Nanobody variants against a Lysobacter methyl-accepting chemotaxis protein

The target was a methyl-accepting chemotaxis protein from Lysobacter, possibly a single domain of it: MNDTATTAPRINAGVKDLHKALIAQQQALVDRLNRVRSSDEADALVREMHEINFRVMTCGSLLFKQTSAQIDTQVESVIAATGDLESAIASATRIAAVIKAASKFLGLVDKVLDKIKLA

The starting nanobody, numbered sequentially rather than by an antibody scheme, was: ELQLVESGGGLVQAGGSLTVSCAASGDLSGIIRMGWSRQAPGKERELVAEIYLDILIRYADTVKGRFTISRDNAKNTLYLQMNSLKPEDTAMYYCAAKLYRNGVDSTHWGQGTQVTVSG

In silico complex, binder last:
Amino acid sequence: MNDTATTAPRINAGVKDLHKALIAQQQALVDRLNRVRSSDEADALVREMHEINFRVMTCGSLLFKQTSAQIDTQVESVIAATGDLESAIASATRIAAVIKAASKFLGLVDKVLDKIKLA
Amino acid sequence: ELQLVESGGGLVQAGGSLTVSCAASGDLSGIIRMGWSRQAPGKERELVAEIYLDILIRYADTVKGRFTISRDNAKNTLYLQMNSLKPEDTAMYYCAAKLYRNGVDSTHWGQGTQVTVSG
């Protein structure tokens, strides 16, 4: 009997929650796109949505990766920052500030995703 | 690679209607926006209408209320419905897509379709 009868692969709850948080930031950017006044600003928002989508896809590829408690804590810290980012996307007066906040957040996401890949 | 092929141009009487189409094929990833531009003899190319991910639509002031841009995502086809046509609308109509891939913007153009408004 091979291992196909033991257990289904376990979804990593932290990676799933990060995946969902990234999708929520895309929706916040979509909502912001409806209020922009120039093509340059619209272009910038849609470019950032593509950048987020790359990380959504990366999370999808890591859904079954097993991680240490230390990595899990770091993932939860990054997820905890999404509420503040979502509020900044909705409320910042300038699109440049929105892009800066989102790009900084994605830098944090990338650091934790790199650790997950190596686990 | 992305390819754009326009069709549906022709000769139409002033006050008439015409729909031009743009079929998109190949690699459709990274699209920021699609749109229509036009160029009359002796004039610079001008933006007519653009659409961001089926969310935000913008028109040139000279065509507002008369032209409608739309997409059929199942057919990967962009449309421009032109009503109440005027001789001033006579031009070569070009489909364009702006892409964002690997951190780089690029613009792809079709070959154009001629619209001639007589009368």
């Amino acid at each position: 009997m091979n291992d196909t009868a033991t257990t289904a692969p376990r979804i990593n709850a932290g990676v799933k929650d990060l995946h969902k948080a990234l999708i929520a930031q895309q929706q916040a950017l979509v909502d912001r796109l409806n209020r922009v006044r120039s093509s340059d600003e619209a272009d910038a928002l849609v470019r950032e949505m593509h950048e987020i989508n790359f990380r959504v896809m990366t999370c999808g590829s890591l859904l079954f990766k097993q991680t240490s408690a230390q990595i899990d804590t770091q993932v939860e810290s990054v997820i905890a920052a999404t509420g503040d980012l979502e509020s900044a996307i909705a409320s910042a007066t300038r699109i440049a500030a929105v892009i800066k906040a989102a790009s900084k957040f994605l830098g944090l996401v990338d650091k934790v995703l790199d650790k997950i890949k190596l686990a | 690679e992305l390819q754009l092929v326009e069709s549906g141009g022709g000769l139409v009487q002033a006050g008439g209607s015409l729909t031009v189409s743009c079929a998109a094929s190949g690699d459709l990833s990274g699209i920021i926006r699609m749109g229509w531009s036009r160029q009359a003899p002796g004039k610079e190319r001008e933006l007519v209408a653009e659409i961001y991910l089926d969310i935000l639509i913008r028109y040139a002031d000279t065509v507002k209320g008369r032209f409608t841009i739309s997409r059929d995502n199942a057919k990967n086809t962009l449309y421009l419905q032109m009503n109440s046509l005027k001789p001033e609308d006579t031009a070569m109509y070009y489909c364009a897509a702006k892409l964002y891939r690997n951190g780089v913007d690029s613009t792809h153009w079709g070959q154009g379709t001629q619209v001639t408004v007589s009368g």

Binding was never measured; all structures and outcomes here are computed predictions.

The first design made the swap Y100E in the binder's CDR3, where the tyrosine lay against target R47 and E51 and hydrogen-bonded to E51. Upon this swap, the complex was predicted to form far less readily. No reliable pose emerged, but losing the ring and putting a negative charge near target E51 may both have hurt.

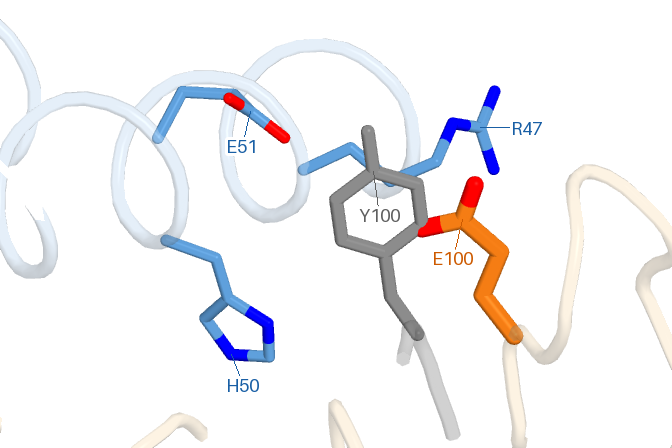
Y100E near target R47, H50 and E51, with the old side chain gray, the new one orange and target residues blue. In every panel, a dashed line is a polar contact in that particular model; the text counts only contacts that most of the models share.

Y52R changed a CDR2 tyrosine that rested on target A42 and D43 and hydrogen-bonded to D43 and the S39 backbone. Per the model, it probably lowered affinity sharply. The binder could not be placed with confidence; a flexible arginine presumably could not fit as the ring had, even with an acid nearby.

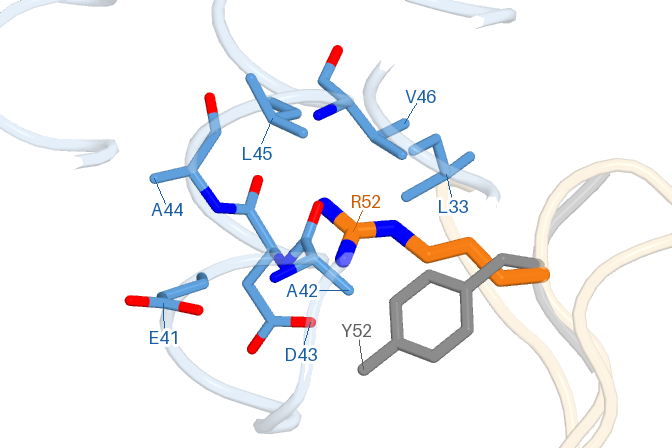
Y52R laid onto the earlier design's pose, near target A42, D43 and V46.

R58D replaced a CDR2 arginine that hydrogen-bonded to the backbone of target V36 and R37 and lay along R37 and S38. Applied to this binder, it yielded far looser predicted binding. The pose was uncertain, but a short, negative side chain is likely a poor partner for this loop's backbone carbonyls.

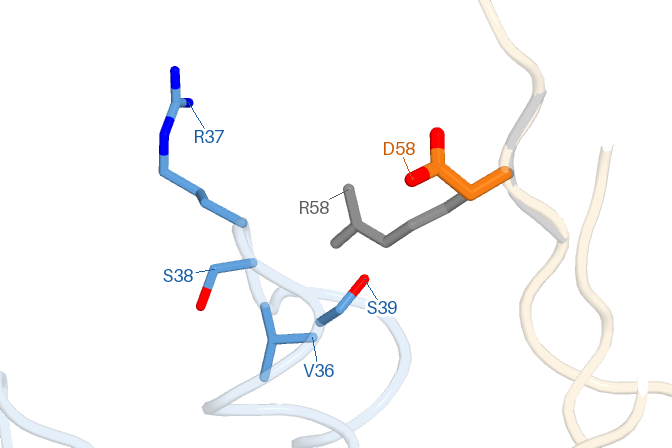
R58D laid onto the earlier design's pose, beside target V36 to S39.

L99S altered a CDR3 residue with no stable target contact. Checked in silico, it looked like a wash and was not kept. Serine made no lasting contact either, which probably explains the tolerance, although binder R58 stopped packing against target R37.

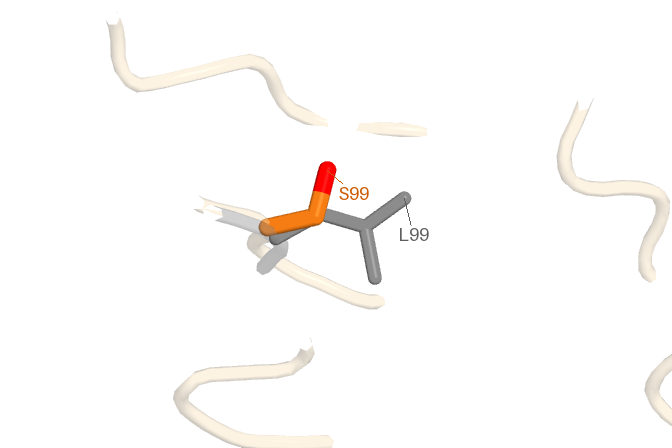
L99S, with no target residue near enough to draw.

D105R reversed the charge of a CDR3 aspartate that sat against target R47 in a salt bridge. With it applied, contact with the target was expected to weaken greatly. No dependable pose resulted, plausibly because attraction to R47 had become repulsion.

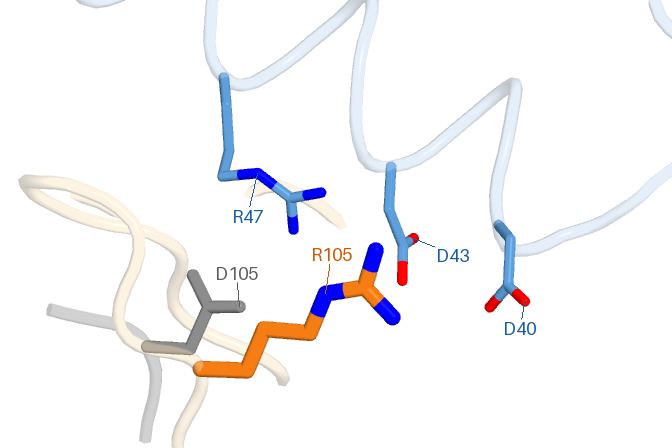
D105R laid onto the earlier design's pose, near target D40, D43 and R47.

Y52A removed the CDR2 ring and hydroxyl from their site among target S39, A42 and D43. The computed result was much weaker binding, so the start remained the best design so far. The pose was again unresolved. Together with Y52R, this suggested that the site depends on tyrosine's combination of shape and hydrogen bonding.

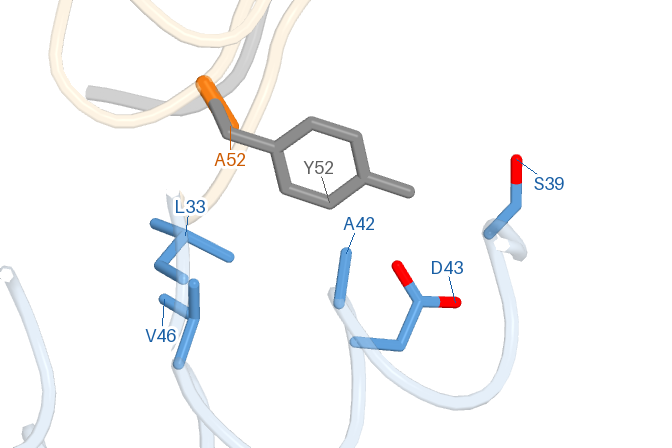
Y52A laid onto the earlier design's pose, near target S39, A42 and D43.

I31F changed a CDR1 residue whose backbone hydrogen-bonded to target H50. Upon this swap, the modelled complex formed more readily, and F31 was carried forward. The backbone bond persisted, while binder R58 lost its bond to target V36 and its packing against R37. These contacts do not explain the gain.

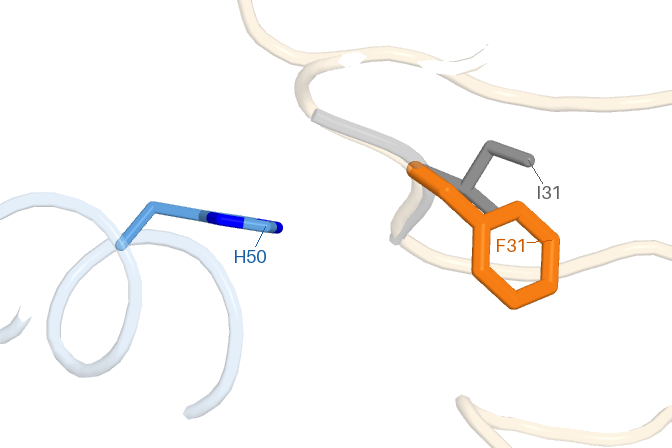
I31F beside target H50.

R58L replaced the CDR2 arginine, which by now touched target S38 and bonded to the R37 backbone. Per the model, it probably boosted affinity, and it joined F31 in the best design so far. Leucine lay against target R37, suggesting that nonpolar packing served this loop better than the remaining hydrogen bond had.

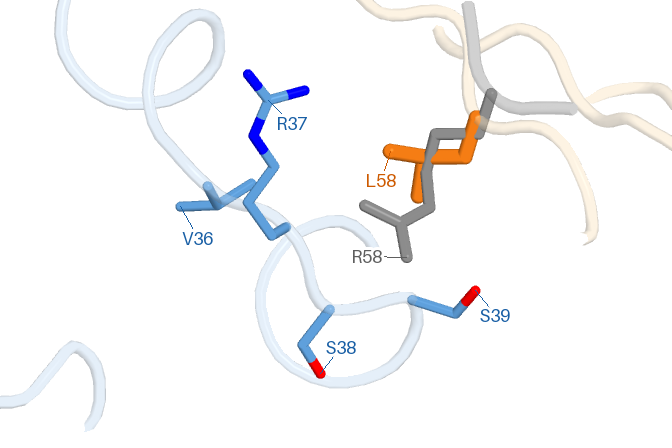
R58L beside target V36, R37, S38 and S39.

R33K exchanged the CDR1 arginine that formed a salt bridge with target D43. Applied to this binder, it yielded tighter predicted binding and was kept. Lysine preserved the bridge, while binder I32 and K98 stopped packing against D43. The smaller charged group may have fitted more easily around this crowded aspartate.

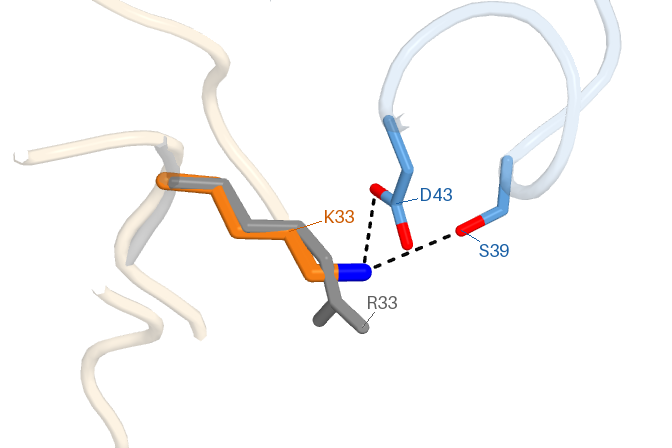
R33K near target S39 and D43.

G30Q added a side chain to a CDR1 glycine whose backbone bonded to target H50. Checked in silico, it looked about even, and glycine stayed. Glutamine only grazed H50. Binder I32 gained packing against target D43 and R47, and binder Y52 against target V46, while binder L53 left target M49; gains and losses may have cancelled.

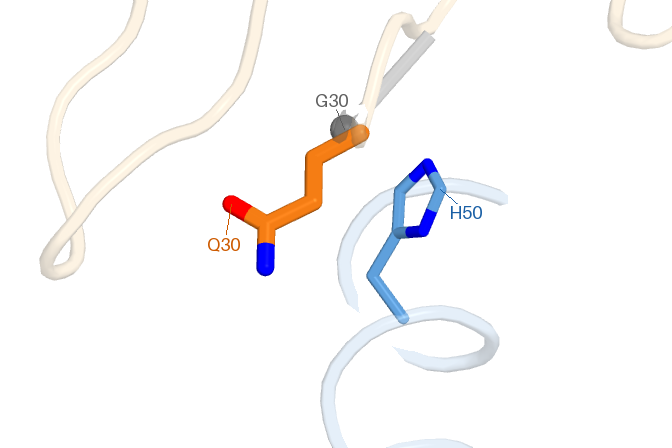
G30Q beside target H50.

L53W enlarged a CDR2 leucine resting on target V46 and M49. With it applied, binding was expected to persist essentially unchanged, and leucine was retained. Tryptophan kept both contacts and also reached target H50, so the site seemed to have room for bulk without rewarding it.

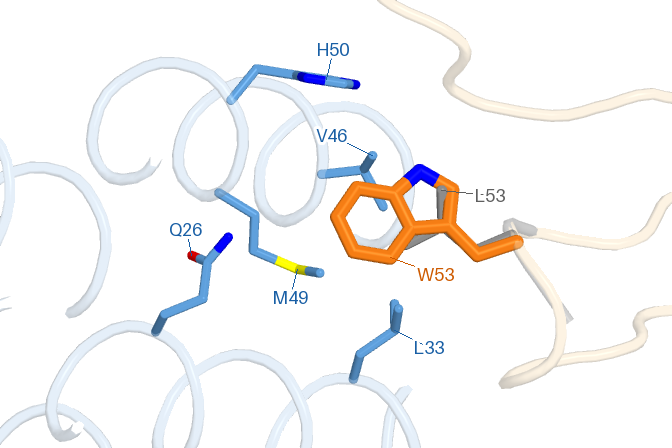
L53W near target V46, M49 and H50.

L58T put threonine where the CDR2 leucine leaned on target R37. Computed binding was far weaker, and the swap was dropped. No trustworthy pose was obtained, but a shorter, more polar side chain probably could not reproduce leucine's packing.

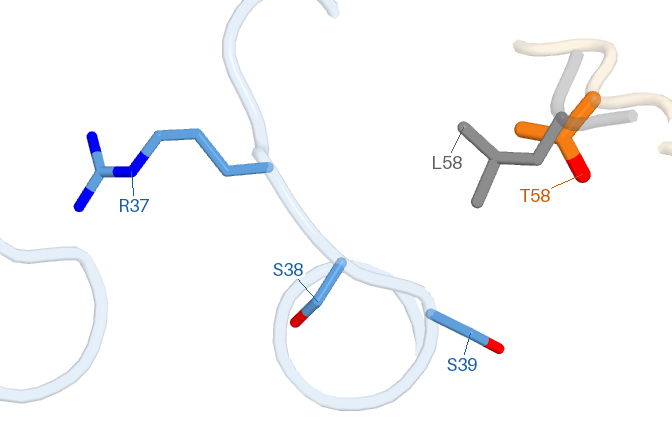
L58T beside target R37, S38 and S39.

F31L revisited the CDR1 position whose backbone bonded to target H50. Upon this swap, the complex was predicted to form more readily, and L31 joined K33 and L58 in the best design so far. The bond remained; binder I32 regained target D43, binder Y52 reached target V46, and binder L53 lost target M49. Since isoleucine, phenylalanine and leucine all made the same bond, the benefit was probably indirect, perhaps through how the loop settled.

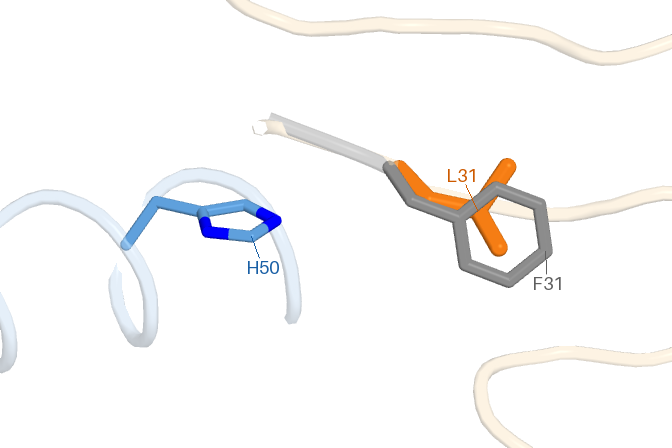
F31L beside target H50.

S106T added a methyl group to a CDR3 serine that had no consistent contact with the target. Per the model, it probably did not alter affinity, and it was not adopted. Threonine likewise stayed out of the interface, the likely reason it mattered so little.

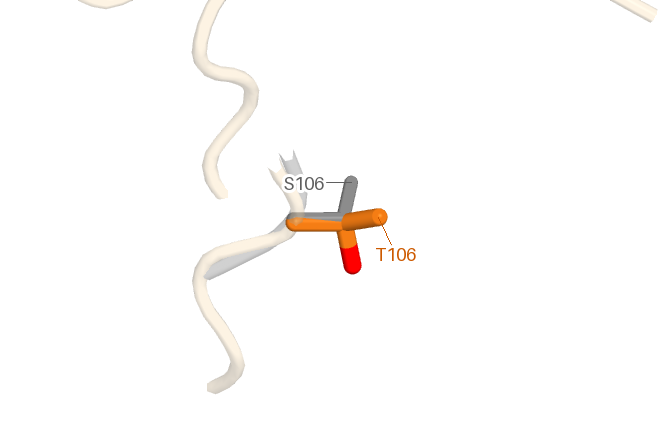
S106T, with no target residue near enough to draw.

L58V shortened the CDR2 side chain that met target R37. Applied to this binder, it yielded looser predicted binding and was set aside. Valine held no stable contact, and binder Y52 came away from target V46. Nonpolar character was apparently insufficient without leucine's reach.

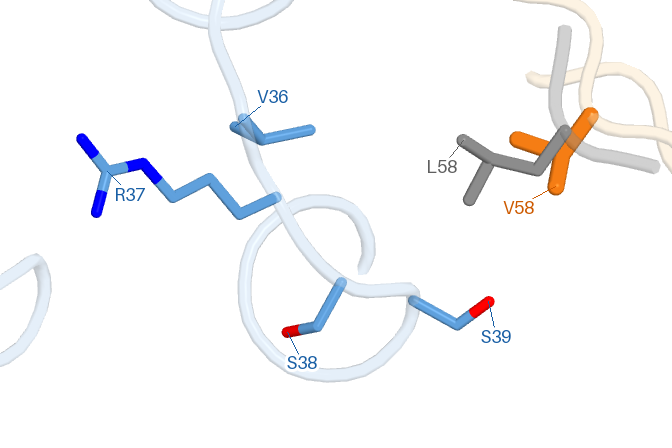
L58V beside target V36, R37, S38 and S39.

I55V trimmed a CDR2 isoleucine lying on target V30 and L33. Checked in silico, it looked like neither an upgrade nor a downgrade, so isoleucine stayed. Valine kept both contacts and added target N34, suggesting that either residue could cover this helical patch.

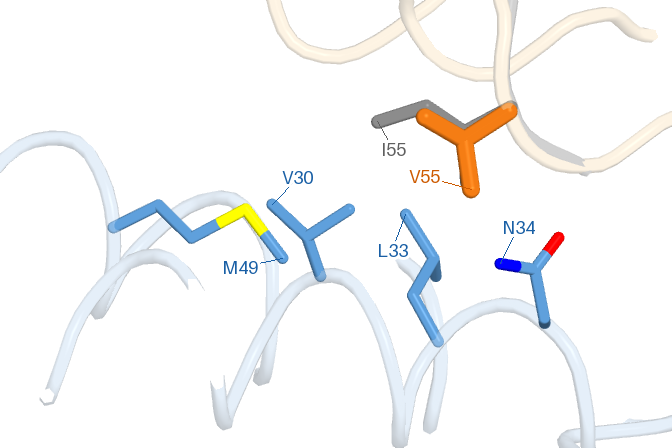
I55V near target V30, L33 and N34.

L58Y placed an aromatic ring where the CDR2 leucine touched target R37. With it applied, contact with the target was expected to weaken greatly, and leucine was retained. Tyrosine instead lay against target S38 and bonded to its backbone, while binder Y52 and I55 lost target V46 and V30, respectively. The ring may have nudged CDR2 off its nonpolar contacts.

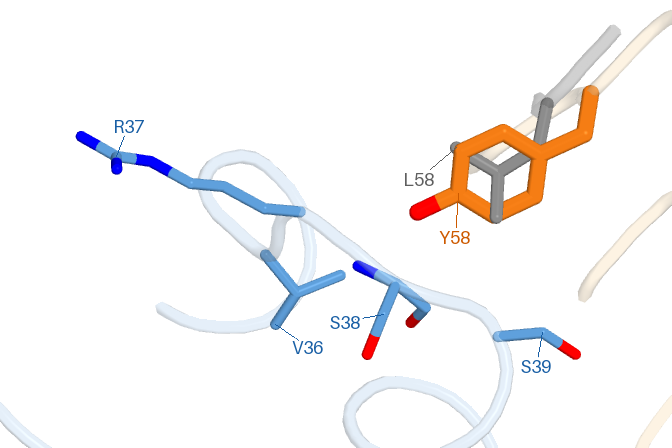
L58Y beside target V36, R37, S38 and S39.

K33Y replaced the CDR1 lysine that was salt-bridged to target D43. Computed binding was weaker, so lysine stayed. Tyrosine scarcely reached D43, and binder Y52 lost both its hydrogen bond and its packing there, although binder L53 regained target M49. With arginine and lysine both forming the bridge, positive charge appeared to matter here.

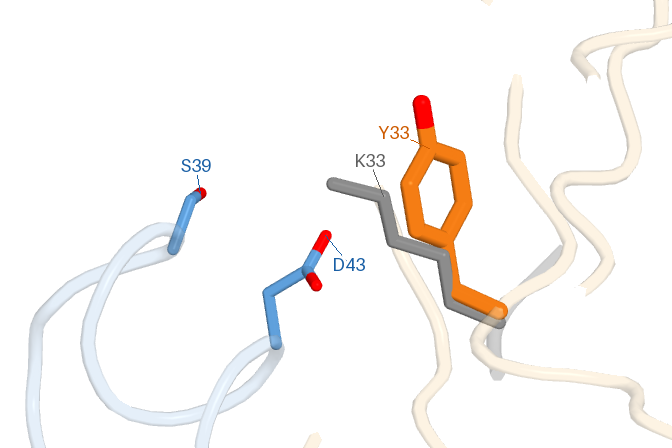
K33Y near target S39 and D43.

Y100D changed the CDR3 tyrosine that now covered target R47, H50 and E51 and hydrogen-bonded to E51. Upon this swap, the modelled complex formed far less readily, and tyrosine was kept. Aspartate touched target R47 and formed a salt bridge with it, but the other contacts vanished, as did binder G30's bond to target H50. As with Y100E, an acid seemed unable to replace the broad ring.

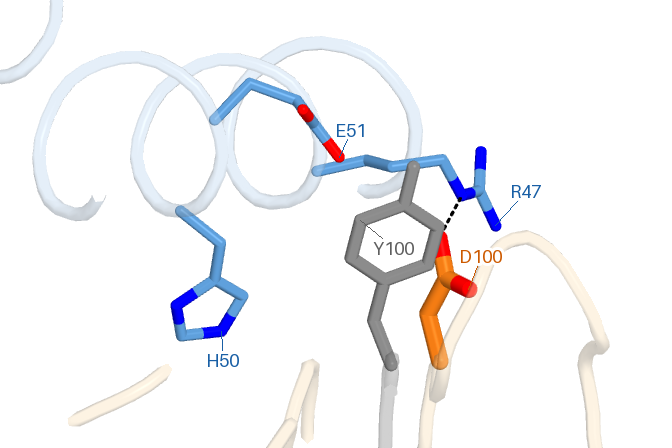
Y100D near target R47, H50 and E51.

The best design overall was I31L/R33K/R58L, with a confidently modelled interface and far better predicted binding than the start: ELQLVESGGGLVQAGGSLTVSCAASGDLSGLIKMGWSRQAPGKERELVAEIYLDILILYADTVKGRFTISRDNAKNTLYLQMNSLKPEDTAMYYCAAKLYRNGVDSTHWGQGTQVTVSG

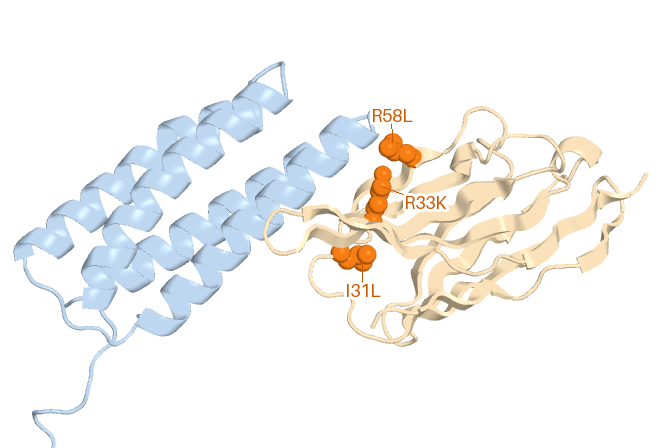
The final complex, with the target pale blue, the binder pale orange and the I31L/R33K/R58L side chains as orange spheres.

The predictions favored a binder organized around the target helix bearing D43, V46, R47, H50 and E51. Binder Y52 and Y100 appeared to anchor it through ring packing and hydrogen bonds, and every replacement tried at either was very costly. Charge pairing was also favored: a positive residue at binder 33, preferably lysine, for target D43, and aspartate at binder 105 for target R47. Binder I32, E50, L56 and K98 also contacted the target but were never varied.

At binder 58, the predictions preferred leucine, apparently for its fit against target R37, with arginine workable. Leucine also did best at binder 31, although the contact there was through the backbone. Binder 53 and 55 accepted the other nonpolar residues tried, and the swaps at binder 30, 99 and 106 made little difference. The predictions argued against acids at binder 100, losing the ring at 52, removing the charge at 33 or reversing it at 105, and putting short side chains or tyrosine at 58.